# Questions about a minibinder for ribonuclease P protein component 4

An arginine stands among tyrosines on a helical face of our target, archaeal ribonuclease P protein component 4. Facing it is a minibinder of 91 residues. Every effect on binding that we discuss comes from a model that predicts structures, and neither the structures nor the outcomes are laboratory measurements.

The target: MPNYKKIAKRIAKSRIHYLFERATKTFPENRELANKYVDLARLYAQRVRIKIPKEWKRRICHKCKKFLYPSVNCRIRMQSRKGKGSHVSITCLDCGNVNRYYIKI

The starting binder, our current lead: SRERMERFLELFHQDLKAEVAEVESQETKGKVAKLLIRRDELMKRYNAVKAAGGKGAGRRMDSLILQLLAVFAEGFTLTDKALAEQAAANQ

The predicted pose of the binder on its target:
């Protein structure tokens, strides 16, 4: 029995990965185009009801949805806690939102 | 649902059209143009089956969705490759 929903999800996942890679390569020359790629990737994820991988999700401001490019439009701070792992704060310089993530070291 | 899949097919269609517009290779543009013509034909068949209804319409619609997905998968493979080659040549 064909499962076209699974096939559509596979195509969408491939498009999401490609669009984030292209946004990364495009951002230095054209921020507006890079943001359009990220917007399309987010639309794909919404349509297939999947989570964007964590490594890319951390590159999107939770408030303004712009692509976060380190040392250009965001500021990253890392802190370690004794026995608990570390946390990362990414401040979007476009809208001021502080995006927080907890990771193990 | 097929309604959700129809919205997907439209998103893939608009995305592929936007991607091919950025492709410089005339060979790739030509190949994708043929795929878009096939997409139009498949959508006409899909809408006709949907409108006619009847026994077996769902199975025929599902088969057409699979063919449409194959068209988009091939189209994106072509545009991804061409745009990657353009980016490498630009540097």
């Amino acid at each position: 029995m064909p499962n076209y929903k699974k096939i559509a999800k596979r195509i969408a996942k491939s498009r999401i990965h490609y669009l984030f890679e292209r946004a990364t390569k495009t951002f230095p020359e054209n921020r507006e185009l890079a943001n359009k790629y990220v917007d399309l990737a987010r639309l794909y994820a919404q349509r297939v009801r999947i989570k964007i991988p964590k490594e890319w999700k951390r590159r999107i401001c939770h408030k303004c949805k712009k692509f976060l490019y380190p040392s250009v439009n965001c500021r990253i701070r890392m802190q370690s806690r004794k026995g608990k792992g570390s946390h990362v704060s990414i401040t979007c310089l476009d809208c001021g939102n502080v995006n927080r993530y907890y990771i193990k070291i | 649902s097929r309604e959700r899949m129809e919205r997907f097919l439209e998103l893939f269609h608009q995305d592929l059209k936007a991607e091919v517009a950025e492709v410089e290779s005339q060979e790739t543009k030509g190949k994708v143009a043929k795929l878009l013509i096939r997409r139009d034909e498949l959508m006409k068949r899909y809408n006709a089956v949907k409108a006619a209804g009847g026994k077996g319409a769902g199975r025929r619609m599902d088969s057409l969705i699979l063919q449409l997905l194959a068209v988009f998968a091939e189209g994106f493979t072509l545009t991804d490759k061409a745009l990657a080659e353009q980016a490498a040549a630009n540097q």

## Valine in place of Met5

Would you call valine in place of the binder's Met5 a gain or a loss for binding? The prediction is a loss. From helix 1, methionine lies against the target's Tyr4, Lys5 and Ala8. Valine keeps only Tyr4, probably because it is too short to reach the others.

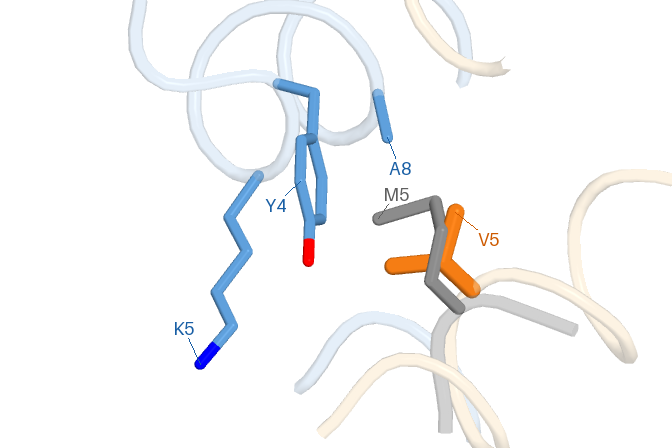
Valine (orange) in place of binder Met5 (gray), with target Tyr4, Lys5 and Ala8 (blue). Dashes in these pictures mark polar contacts in a single prediction; some don't hold up in repeat predictions, and the text doesn't count them.

## Methionine in place of Asp62

With methionine in place of Asp62, does the binder become less sticky? Yes, it is modelled as less sticky. This helix 3 position still meets target Tyr4 and adds target Met1, while binder Glu22 loses its hydrogen bond to target Tyr37. The extra nonpolar contact apparently does not repay the cost.

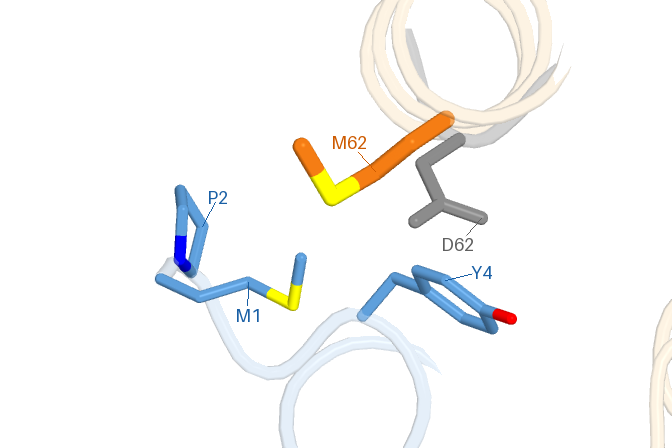
Methionine in place of Asp62, with target Met1, Pro2 and Tyr4.

## Lysine in place of Leu66

Does lysine in place of the binder's Leu66 improve binding? No, the computed effect is roughly neutral. Both side chains reach from helix 3 to target Tyr4, so lysine's hydrocarbon stem may stand in for leucine. New contacts from binder Phe8 and Leu11 bring no evident benefit.

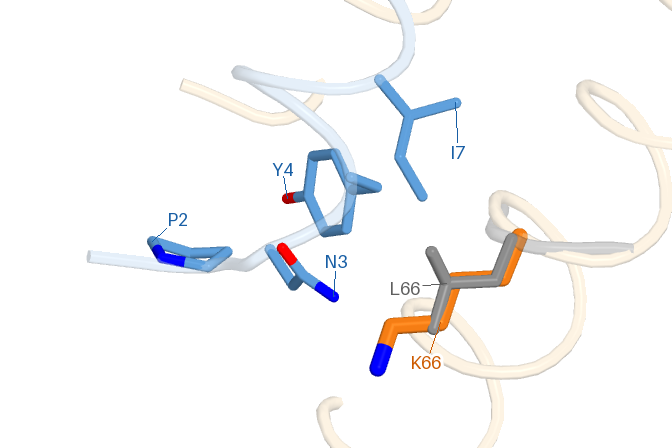
Lysine in place of Leu66, with target Pro2, Asn3, Tyr4 and Ile7.

## Tyrosine in place of Leu66

Can the mutant with tyrosine in place of Leu66 out-bind the current lead? No, a tie is predicted. Tyrosine keeps target Tyr4, spreads over the neighboring Pro2, Asn3 and Ile7, and hydrogen-bonds to the target's backbone. The contacts do not explain why all this brings no gain.

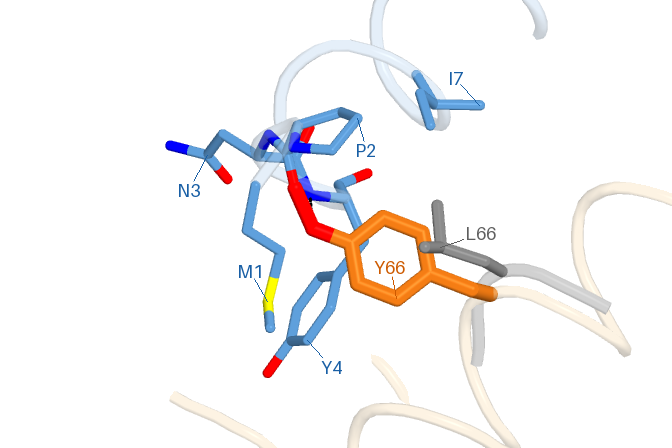
Tyrosine in place of Leu66, with target Pro2, Asn3, Tyr4 and Ile7.

## Methionine in place of Arg7

Is methionine in place of the binder's Arg7 expected to increase affinity? No, a decrease is expected. Either side chain on helix 1 only grazes target Arg47, and binder Arg4 actually gains contacts, so the interface offers no clear reason.

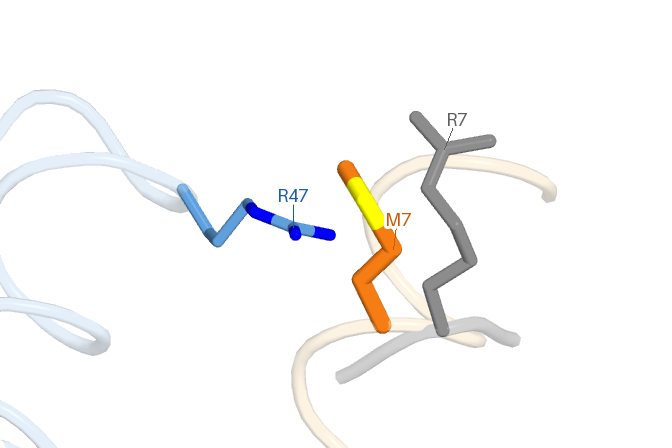
Methionine in place of Arg7, with target Arg47.

## Asparagine in place of Glu19

Is asparagine in place of the binder's Glu19 a gain or a loss, in your view? Seemingly neither, as the prediction is a wash. On helix 1, glutamate forms salt bridges with target Arg15 and Arg22, whereas asparagine merely brushes target Arg15 and Tyr18. Perhaps the binder's other acids satisfy those arginines well enough.

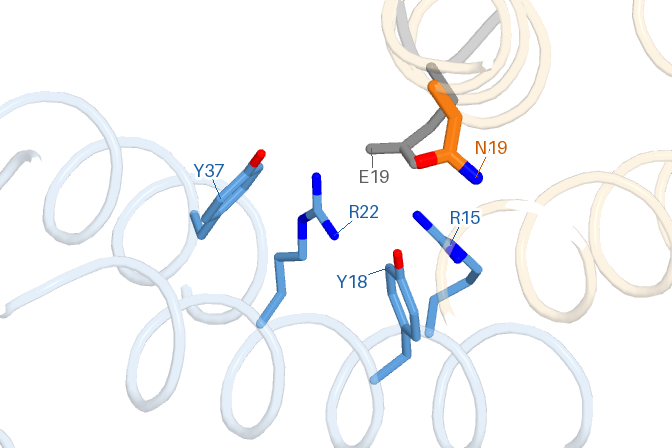
Asparagine in place of Glu19, with target Arg15, Tyr18, Arg22 and Tyr37.

## Glutamine in place of Phe76

With glutamine in place of Phe76, does the binder lose some stickiness? No, it is predicted to be stickier, and this mutant becomes the current lead. Both residues rest against target Arg15 from helix 3, but a polar amide may suit that charged neighborhood better. Elsewhere, binder Arg4 gains contacts with target Gln46, Arg47 and Arg49, while binder Glu22 loses its bond to target Tyr37.

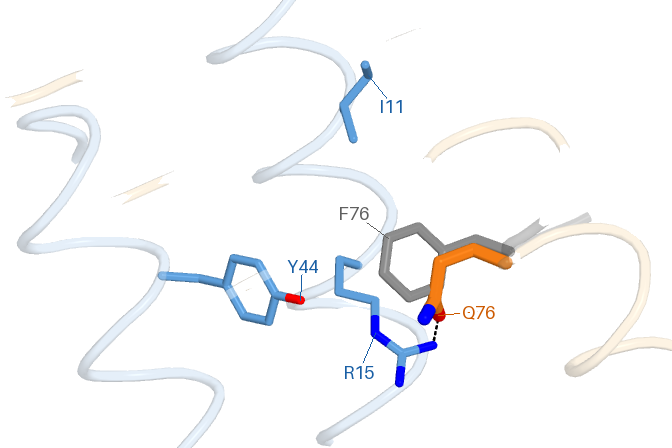
Glutamine in place of Phe76, with target Ile11, Arg15 and Tyr44.

## Leucine in place of Phe12

Does leucine in place of the binder's Phe12 improve binding? Yes, predicted binding improves, and we carry the change forward. This helix 1 position trades contact with target Ile11 for target Tyr44, and binder Phe8 now reaches target Ala12. The smaller side chain may let the helices settle together more comfortably.

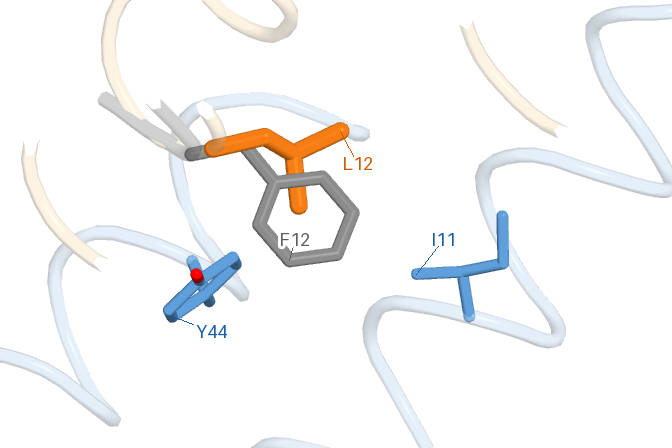
Leucine in place of Phe12, with target Ile11 and Tyr44.

## Leucine in place of Asp15

Can the mutant with leucine in place of Asp15 out-bind the current lead? No, it is predicted to fall far short. From helix 1, aspartate makes a salt bridge to target Arg15 and a hydrogen bond to target Tyr44. Leucine touches both but its side chain can make neither bond, which likely explains much of the loss. Binder Glu19 also loses its bridge to target Arg22.

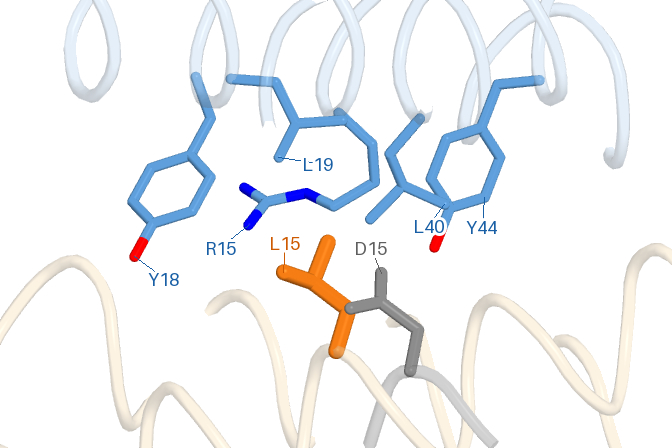
Leucine in place of Asp15, with target Arg15, Tyr18, Leu40 and Tyr44.

## Threonine in place of Ile37

Should we expect threonine in place of the binder's Ile37 to raise affinity? No, we expect about the same affinity. The position lies on helix 2, where neither residue makes lasting contact with the target.

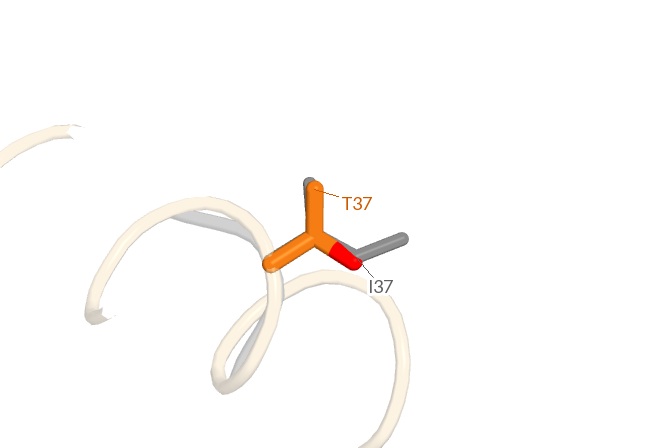
Threonine in place of Ile37, with no target residue near enough to draw.

## Isoleucine in place of Leu83

Would you judge isoleucine in place of the binder's Leu83 a gain or a loss? It is computed to be neither. Both isomers only skim target Tyr18 and Arg22 from helix 3, so moving the branch probably matters little.

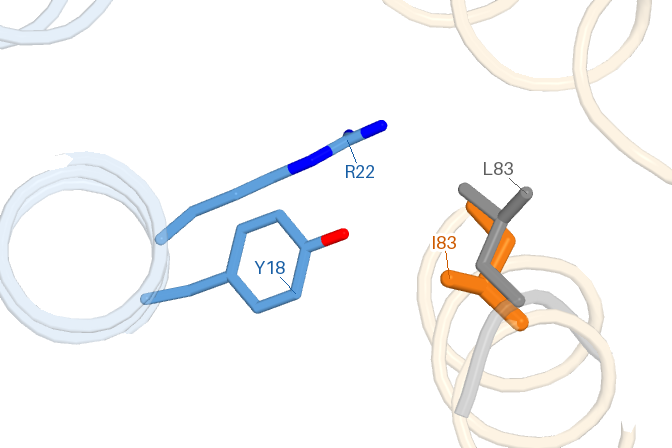
Isoleucine in place of Leu83, with target Tyr18 and Arg22.

## Leucine in place of Met5

Tell me, does the binder become less sticky with leucine in place of Met5? Yes, the prediction is less sticky. Methionine spans target Tyr4 and Ala8, but leucine, like valine, keeps only Tyr4. Reach seems to matter here as well as nonpolar character.

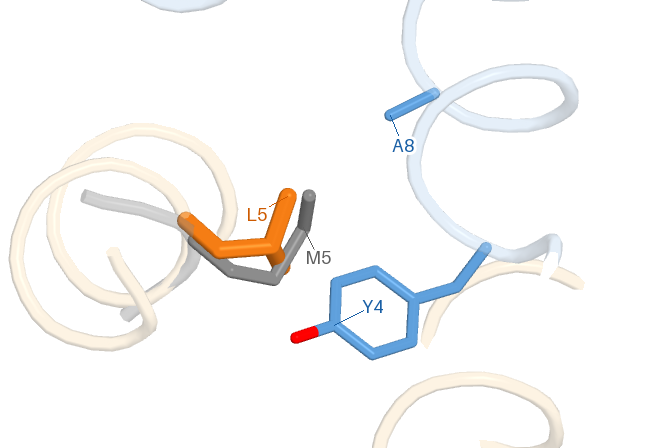
Leucine in place of Met5, with target Tyr4 and Ala8.

## Isoleucine in place of Leu66

Does isoleucine in place of the binder's Leu66 improve binding? No, it is modelled as roughly neutral. It exchanges target Pro2 for Ile7 and keeps target Tyr4. Every residue tried here touches that tyrosine, which may be all the position requires.

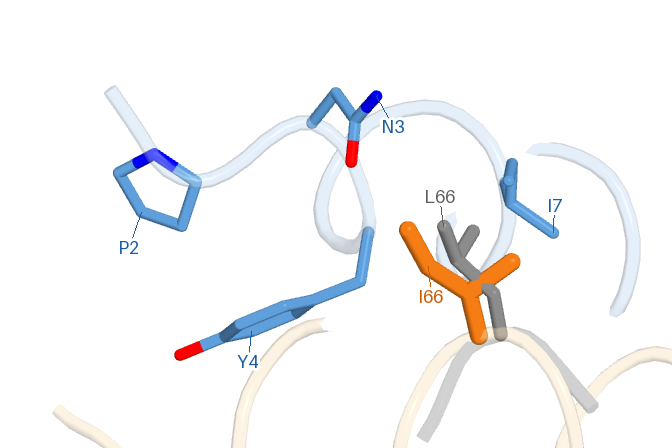
Isoleucine in place of Leu66, with target Pro2, Asn3, Tyr4 and Ile7.

## Glutamate in place of Asp80

Can the mutant with glutamate in place of Asp80 out-bind the current lead? Yes, it is predicted to, and it takes over as the current lead. Both acids reach from helix 3 to pair with target Arg15 and lie against target Tyr18, so the extra length may simply ease the geometry. Nearby, binder Glu19 gains a hydrogen bond to that tyrosine, and binder Gln76 settles against the arginine.

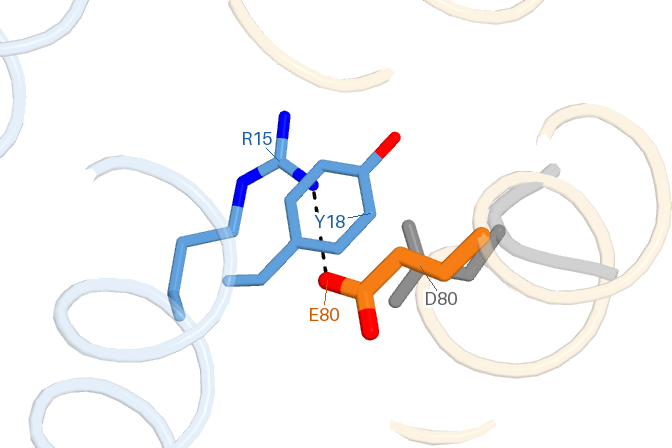
Glutamate in place of Asp80, with target Arg15 and Tyr18.

## Tyrosine in place of Met5

Is tyrosine in place of the binder's Met5 expected to increase affinity? No, little difference is expected, and methionine stays. The ring keeps target Tyr4 and Ala8 and adds target Lys5 and Val48. This fits the idea that reaching Ala8 matters, while further contact adds little.

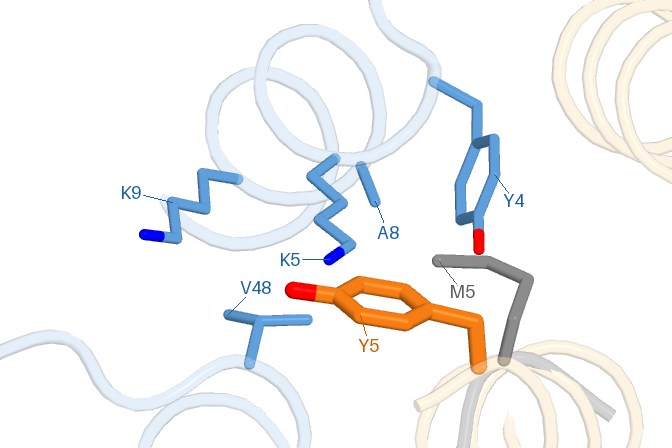
Tyrosine in place of Met5, with target Tyr4, Lys5, Ala8 and Val48.

## Glutamate in place of Ser1

What would you say of glutamate in place of the binder's Ser1, gain or loss? The predicted result is a wash. Serine hardly meets target Lys5, whereas glutamate forms a salt bridge with it. At a presumably mobile, water-exposed chain end, such a pair may be worth little.

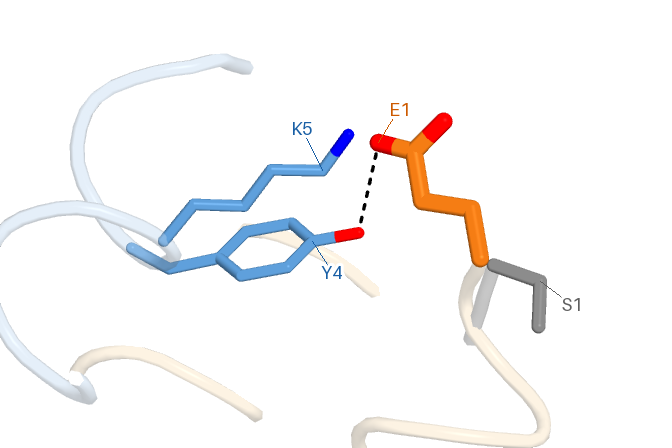
Glutamate in place of Ser1, with target Tyr4 and Lys5.

## What the target asks of a binder

The best design overall carries glutamine in place of Phe76, leucine in place of Phe12 and glutamate in place of Asp80. In the predictions it ranks far above the start, and its interface is modelled with confidence.

Its sequence: SRERMERFLELLHQDLKAEVAEVESQETKGKVAKLLIRRDELMKRYNAVKAAGGKGAGRRMDSLILQLLAVFAEGQTLTEKALAEQAAANQ

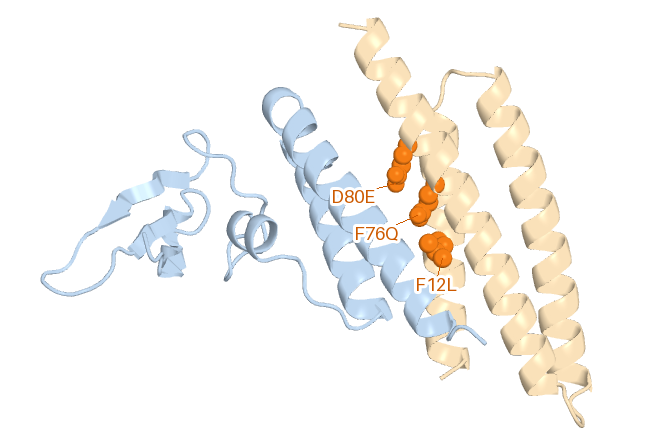
The whole final complex, with the target pale blue, the binder pale orange and side chains that differ from the start as orange spheres.

The predictions favor acidic and polar side chains around target Arg15. The clearest case is binder Asp15, which also hydrogen-bonds to target Tyr44. Glutamate at binder position 80 and glutamine at 76 complete the group. Binder Glu19 and Glu22 pair with target Arg22, although position 19 tolerates asparagine.

Beside this group, they favor a nonpolar patch: leucine at binder position 12 against target Tyr44, and methionine or tyrosine at position 5 to span target Tyr4 and Ala8. Binder Phe8, Leu11, Ile65, Leu69 and Ala73 also line the interface, though no mutant tests them. Binder position 66 accepts varied side chains that touch target Tyr4.

Above all, the predictions argue against trading the binder's Asp15 for a nonpolar residue such as leucine. They also disfavor valine or leucine at position 5 and methionine at 7 or 62. Extra contacts at the rim, even a salt bridge, do not by themselves improve predicted binding.